# Reviewing a minibinder against Kiloniella thymidylate synthase

A tyrosine on a loop between two strands is the landmark of this site on thymidylate synthase from Kiloniella.

Target sequence: MFYVDKENYTEIDEKKSRFISYLMPISSFENRLNELREEYKKANHHVWAFRRFNQYDQVEEGSSDDGEPAGTSGPPTLKVLQGNSLINTAVITVRFFGGTKLGTGGLVRAYSESVKQVIQNATPKAYVKLQQQTLSLPFKSISHAEYLCDQIGIKIIHKDFGADGATFQIEGIEEKISMLLEQLNLR

Starting minibinder, 69 residues: MRLDPRAAVRILLPDPDGDGDDDDWFELRGATLAALRANIPRYERRAERYADRNPGASRFFRDLLRELR

Predicted starting complex, target first:
């Protein structure tokens, strides 16, 4: 999965309509939508889509056609985000009608192309979800746990030594943490 | 959890067995309270089904059940 850490935008023209697509981090989405609606009050439509991780660690997706014919703009925008594996990312496309009707197929193509171009102009970064976990170890296991963390590629953030052993705070991807626990016979 | 009837929002729910079956979707748009309550047994099964492999999805359904009851 990939994400963007800053906003960028592009503009295309199709049959005299203008489409301006803004690609942004999900954290900016609500404020930017309000700002763009105020800046472009005369725009016909403020179409949007997003993909994010929610508070349940599930992928949540949303879209809006914002008064375009149903399914012609929001869903095509979301489909481009899906096809680029973008997460924690939103797009807002502002459209100004130019006097020539595009039809439903033309709208789908224009919104999709505008979103593809803004993504092409972006520098998406790899999204890596790191987990933190506490590991309780008897003294006899400490050296083995340190060795395995190094070999597997798990970071030991903190070590706390007590009377009966050690507590490690570790950080890594979920799959690597699971591998560590299996090799330590803790699962 | 916020319900917004104007937005088409959905949550992706991976197959809890991880064997490559089709992923599922949960969408709240346009759902009535009566329709959601009629599905309480389905949400109970999903909360249990996800408990080990996708605790986040399990928590989602447990929270949904709390709102419906």
């Amino acid at each position: 999965m990939f994400y963007v850490d800053k906003e960028n935008y592009t503009e295309i023209d199709e049959k005299k309509s203008r489409f301006i697509s803004y690609l942004m981090p999900i954290s900016s989405f609500e404020n930017r939508l309000n700002e763009l609606r105020e800046e472009y009050k005369k725009a016909n439509h403020h179409v949007w889509a997003f993909r994010r991780f929610n508070q349940y660690d599930q992928v949540e997706e949303g879209s809006s056609d914002d008064g375009e014919p149903a399914g012609t703009s929001g869903p095509p925008t979301l489909k481009v985000l899906q096809g680029n594996s973008l997460i924690n990312t939103a797009v807002i496309t502002v459209r100004f009608f130019g006097g020539t009707k595009l039809g439903t197929g033309g709208l789908v193509r224009a919104y999709s192309e505008s979103v593809k171009q803004v993504i092409q102009n972006a520098t998406p970064k790899a999204y890596v979800k790191l987990q933190q976990q506490t590991l309780s170890l008897p003294f006899k296991s400490i050296s083995h746990a340190e060795y395995l963390c190094d070999q597997i590629g798990i970071k030991i953030i903190h070590k706390d030594f007590g009377a009966d052993g050690a507590t490690f705070q570790i950080e890594g991807i979920e799959e690597k943490i699971s591998m560590l626990l299996e090799q330590l016979n803790l699962r | 959890m916020r319900l917004d009837p104007r937005a088409a929002v959905r949550i992706l729910l991976p197959d809890p067995d991880g064997d490559g079956d089709d992923d599922d979707w949960f969408e709240l748009r346009g759902a009535t309270l009566a329709a959601l309550r009629a599905n309480i047994p389905r949400y109970e099964r999903r909360a249990e089904r996800y408990a080990d492999r996708n605790p986040g999805a399990s928590r989602f359904f447990r929270d949904l059940l709390r709102e419906l009851r």

All structures and binding changes here come from prediction, with nothing measured at the bench.

The binder's first strand pairs with a target strand, A8, R10 and L12 making backbone hydrogen bonds to target S63, E61 and V59. From its second helix, R59, F60 and D63 gather around the tyrosine, target Y56. Each candidate is made from the template, the best design so far. Residues belong to the binder unless marked as the target's.

## 1. I11F/G56A/A57L

With I11F/G56A/A57L, predicted affinity is far lower. In the template, strand residue I11 rests against target Q58, while G56 and A57 in the second helix graze target Y56 and Q58. Enlarging all three may crowd this corner, but the candidate has no reliable placement to confirm it.

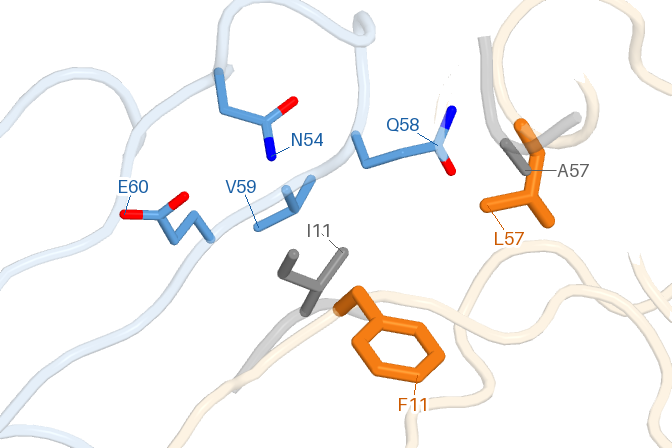
I11F and A57L laid onto the template's pose near target N54, Q58, V59 and E60, with old side chains gray, new ones orange and target residues blue. In every panel, a dashed line is a polar contact in that particular model; the text goes by what most predictions agree on, which may be fewer bonds.

## 2. A8G

A8G leaves predicted affinity about the same. The strand's backbone hydrogen bond to target S63 gives way to glancing contact with target E61, G62 and S63, which suggests that this bond is dispensable. The template keeps alanine.

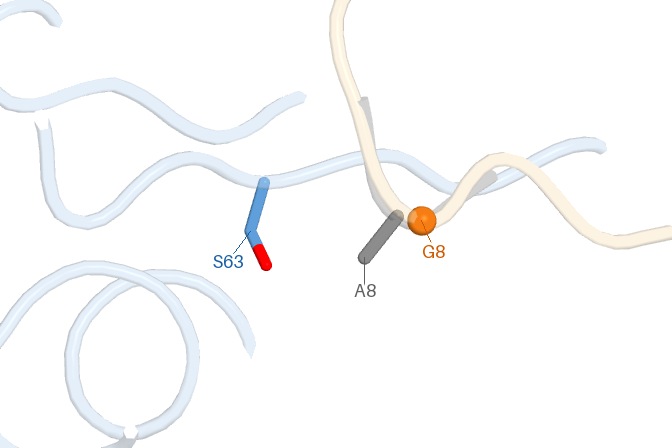
A8G beside target S63.

## 3. L28V

L28V gives a better predicted binder and becomes the template. Neither leucine nor valine at this loop position keeps contact with the target, so the contacts do not explain the gain.

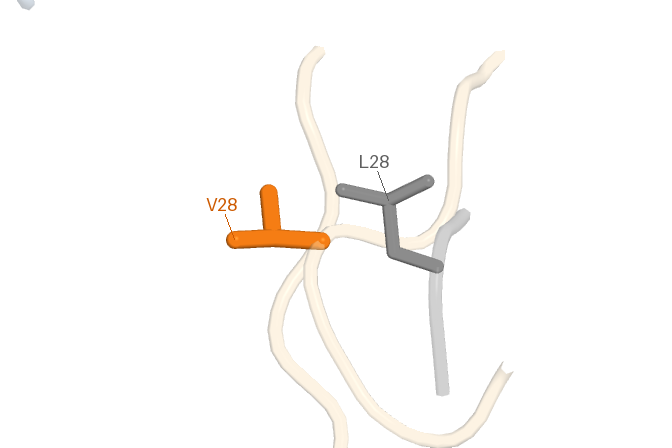
L28V, with no target residue close enough to draw.

## 4. A8N

The calculation is indifferent to A8N, and the template stands. Asparagine retains the hydrogen bond to target S63, which uses only backbone atoms. Nearby, W25 gains contact with target E61 as L12 loses it.

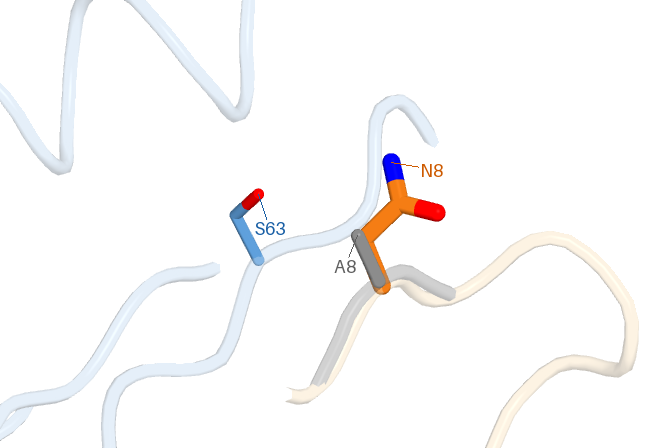
A8N next to target S63.

## 5. P14R

P14R is strongly disfavored by the calculation. The proline, in the loop after the first strand, only brushes target Q58, yet the candidate cannot be placed with confidence. Proline's rigid ring may matter for shaping the loop.

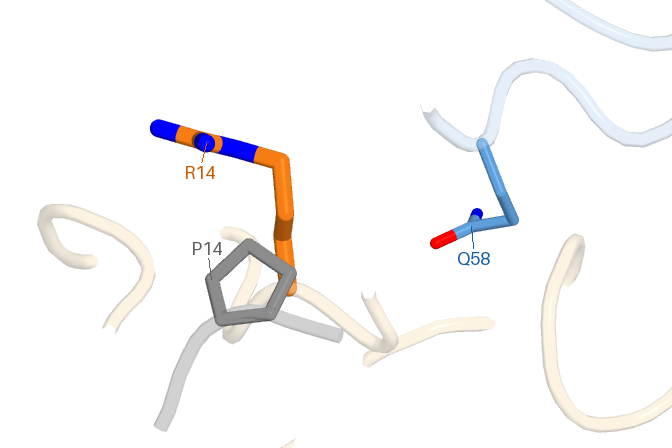
P14R near target Q58.

## 6. M1F/A57L/D63N

M1F/A57L/D63N is a much poorer predicted binder, with no dependable bound structure. In the template, M1 lies against target E30, A57 skims target Y56 and Q58, and D63 hydrogen-bonds to target Y56. Added bulk or the loss of a charged acceptor could be responsible.

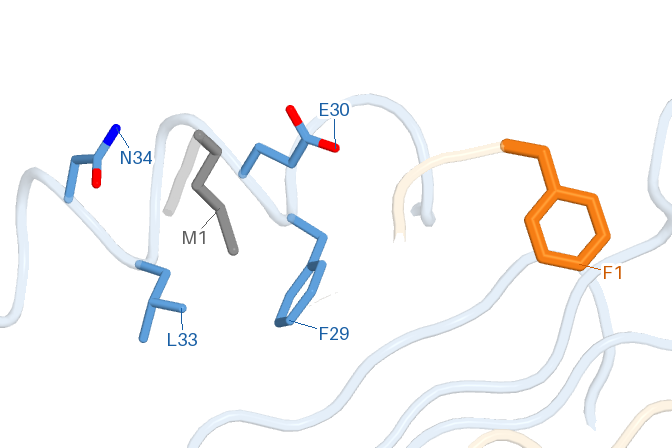
M1F laid onto the template's pose near target F29, E30, L33 and N34.

## 7. F60I

Predicted affinity is far lower with F60I alone. The phenylalanine in the second helix sits against target Y56, and with isoleucine no convincing complex emerges. A shorter, branched side chain probably cannot reproduce the broad contact between aromatic rings.

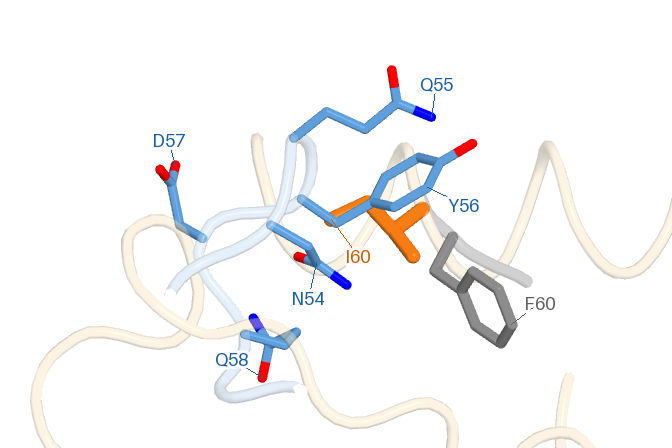
F60I laid onto the template's pose beside target N54 through Q58.

## 8. D4Q/V9A/L12Y

The calculation heavily disfavors D4Q/V9A/L12Y. In the template, loop residue D4 hydrogen-bonds to target S64, V9 meets target E60, and L12 lies across target V59 and E61. Removing D4's charge might ease repulsion from target D66, but any benefit seems outweighed, perhaps by disturbed strand packing. The new contacts are uncertain.

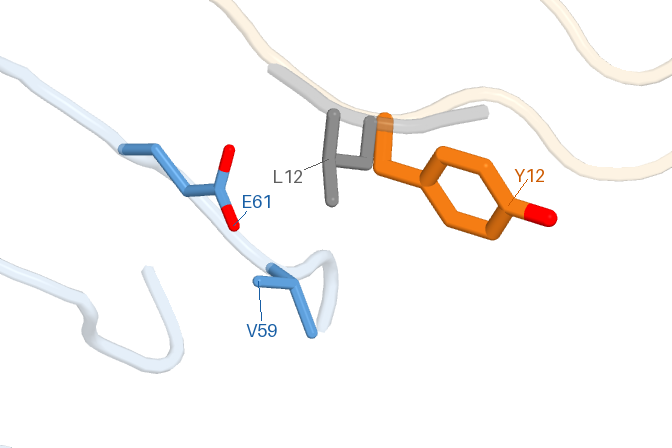
L12Y beside target V59 and E61.

## 9. L3F/G56A/R59A

L3F/G56A/R59A has much lower predicted affinity and no trustworthy docking. Beforehand, loop residue L3 touches target W48, and R59 lies along target Y56 while hydrogen-bonding to the backbone of target Q55. Alanine lacks arginine's reach and donor groups, a plausible cause, though added bulk at positions 3 and 56 may contribute.

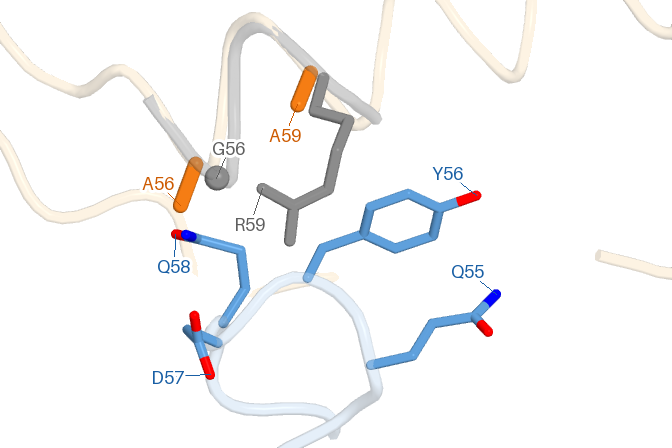
R59A and G56A laid onto the template's pose near target Q55, Y56, D57 and Q58.

## 10. M1Y/D4Q/N54L

M1Y/D4Q/N54L makes a far poorer predicted binder. These loop positions supply M1's contact with target E30, D4's hydrogen bond to target S64 and N54's to target Q58. Leucine's side chain cannot hydrogen-bond, but with three mutations and an unresolved binding mode, the cause stays open.

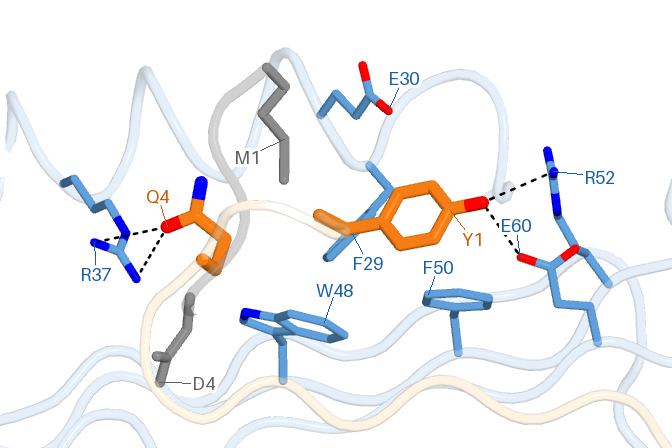
D4Q and M1Y with target residues including F29, E30, W48 and R52.

## 11. D4K/R10F/D63R

For D4K/R10F/D63R, predicted affinity is far lower, and the binder's position is undetermined. The aspartates that hydrogen-bond to target S64 and Y56 both become long, positive side chains, presumably poor substitutes. Phenylalanine could in principle keep R10's backbone bond, but it removes a positive charge beside target E61.

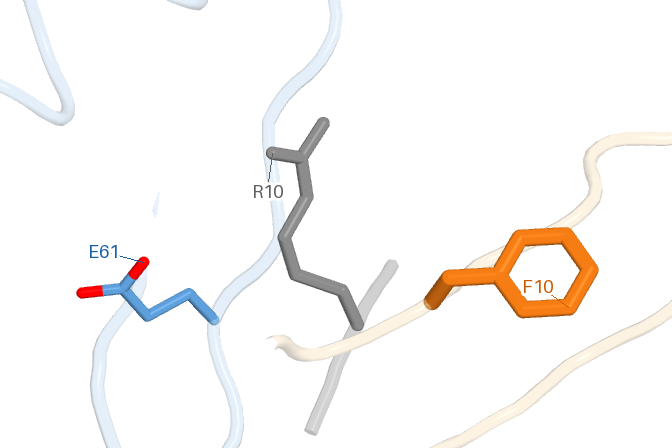
R10F laid onto the template's pose next to target E61.

## 12. D63S

D63S is sharply disfavored by the calculation. Aspartate both touches and hydrogen-bonds to target Y56, whereas serine yields no credible complex, perhaps because it is shorter and uncharged. This single mutation makes the loss of D63 a reasonable suspect in candidates 6 and 11 too.

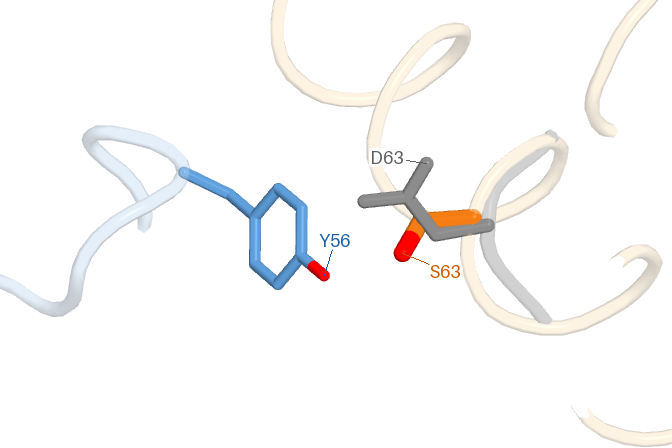
D63S laid onto the template's pose beside target Y56.

## 13. V9T

V9T is a poorer predicted binder. The strand residue's contact shifts from target E60 to target G62, and W25 replaces L12 against target E61. Threonine has nearly valine's shape, so the loss suggests that a methyl group suits this spot better than a hydroxyl.

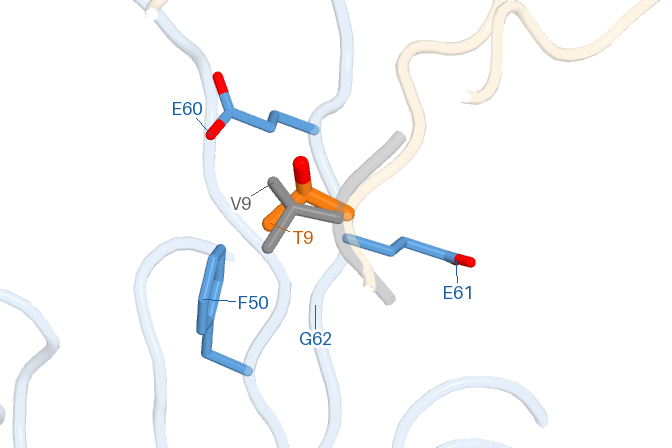
V9T among target F50, E60, E61 and G62.

## 14. L3F/P14L/G56A

With L3F/P14L/G56A, predicted affinity is much lower and no clear bound arrangement appears. The mutations alter L3's contact with target W48 and two residues that lightly touch target Q58. Losing proline may again unsettle the loop, although L3F and G56A also occur in the disfavored candidate 9.

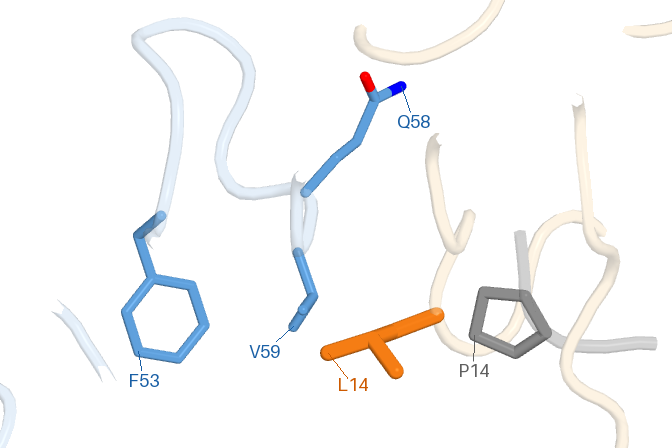
P14L near target F53, Q58 and V59.

## 15. A8N/L13F/N39Q

A8N/L13F/N39Q is favored by the calculation, and all three mutations join L28V in the template. On the first strand, F13 settles against target Q58, which leucine hardly reaches, and elsewhere L3 gains contact with target E30. N8 keeps the backbone bond to target S63, while position 39 in the first helix stays off the interface.

Since A8N alone is neutral, the broad ring of F13 is the likeliest contributor, but no candidate separates it from N39Q.

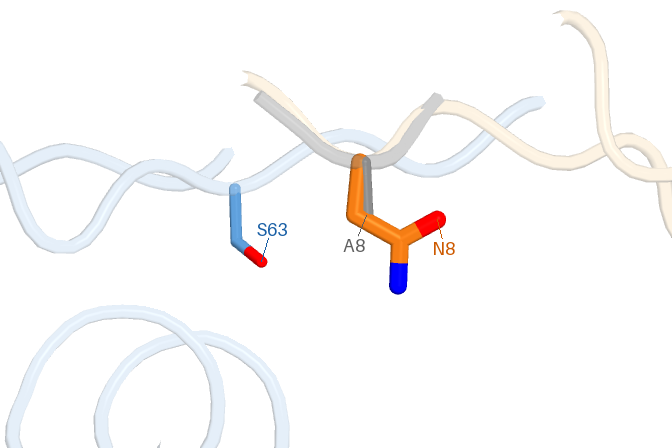
A8N alongside target S63.

## 16. R49Y

Predicted affinity is lower with R49Y. Neither residue at this first-helix position has lasting target contact. However, L3 loses target F29, E30 and W48, while L12 regains target E61. The cost may therefore be indirect, through displacement of the binder's N-terminal loop.

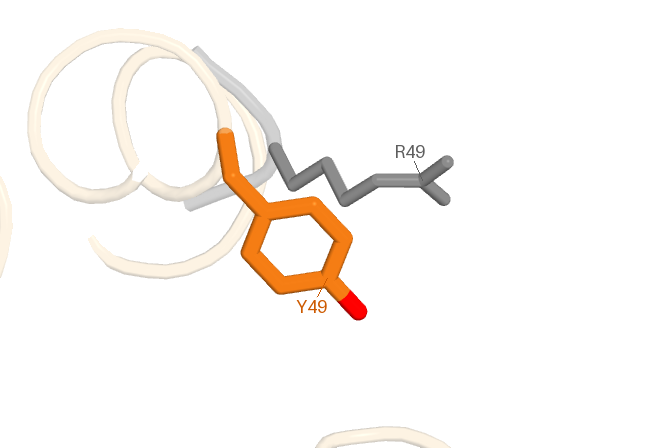
R49Y, with no target residue near enough to show.

## 17. M1Q/L3R/D63V

M1Q/L3R/D63V is a far poorer predicted binder and cannot be reliably positioned. In this template M1 only grazes target R52, but L3 nestles against target F29, E30 and W48. Arginine would bring charge to that largely aromatic patch, and valine cannot make D63's hydrogen bond to target Y56. Either could explain the result.

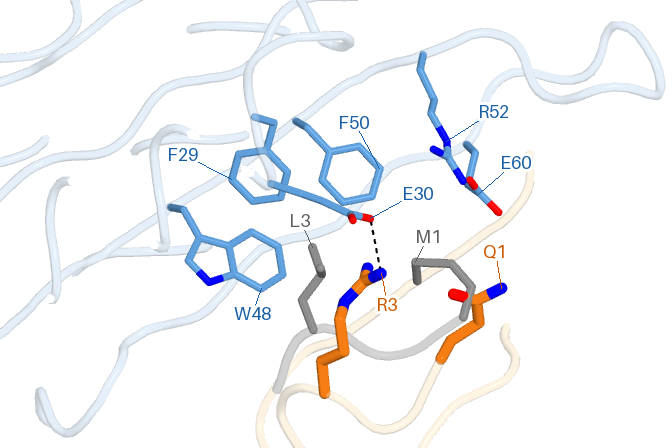
L3R and M1Q with target residues including F29, E30, W48 and R52.

## 18. R6L/V9N/L12S

The calculation strongly disfavors R6L/V9N/L12S and leaves its bound geometry in doubt. Leucine cannot form loop residue R6's salt bridge with target D66. Polar side chains also replace V9 and L12, which lie against target E60 and V59, so lost charge pairing and poorer packing may both contribute.

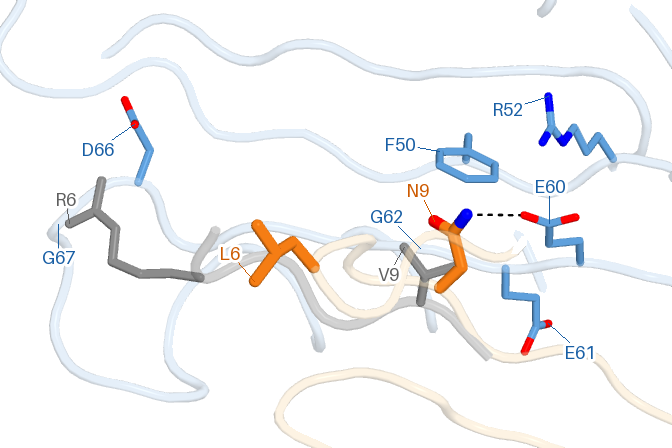
V9N and R6L with target residues including E60, G62 and D66.

## What the target wants from a binder

The best design is candidate 15, which carries A8N/L13F/L28V/N39Q relative to the start. It is a far better predicted binder than the starting design, with moderate confidence in its modelled interface.

Final sequence: MRLDPRANVRILFPDPDGDGDDDDWFEVRGATLAALRAQIPRYERRAERYADRNPGASRFFRDLLRELR

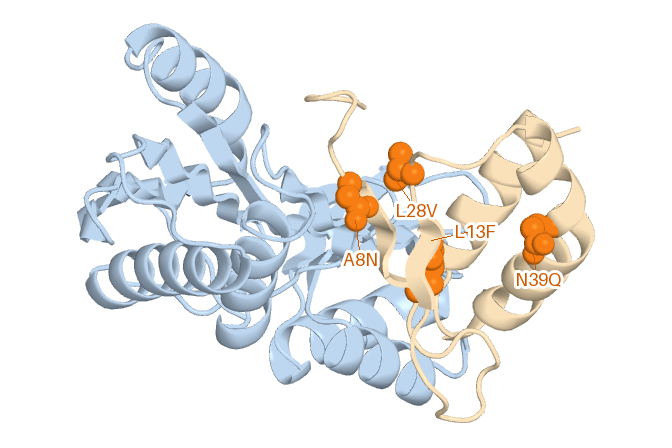
The final complex, with the target pale blue, the binder pale orange and side chains that differ from the start as orange spheres.

Around target Y56, the predictions favor an aromatic ring at binder position 60 and aspartate at 63, each supported by a single mutation. R59 completes that cluster and N54 hydrogen-bonds to target Q58, though both are changed only in combinations.

Along the target strand, they favor backbone pairing through positions 8, 10 and 12, with nonpolar side chains at 9, 11 and 12 and a salt bridge from R10 to target E61. Phenylalanine at 13 appears to suit target Q58, and proline is preferred at 14. Position 8 tolerates alanine, glycine or asparagine.

In the N-terminal loop, the favored design sets L3 against target F29, E30 and W48, D4 by target S64, and a positive R6 by target D66. Away from the interface, valine is preferred to leucine at 28, and arginine to tyrosine at 49.

The predictions argue against replacing F60, D63 or P14, or making position 9 polar. Extra bulk at 56 and 57 is also suspect, although that evidence comes only from combined mutations.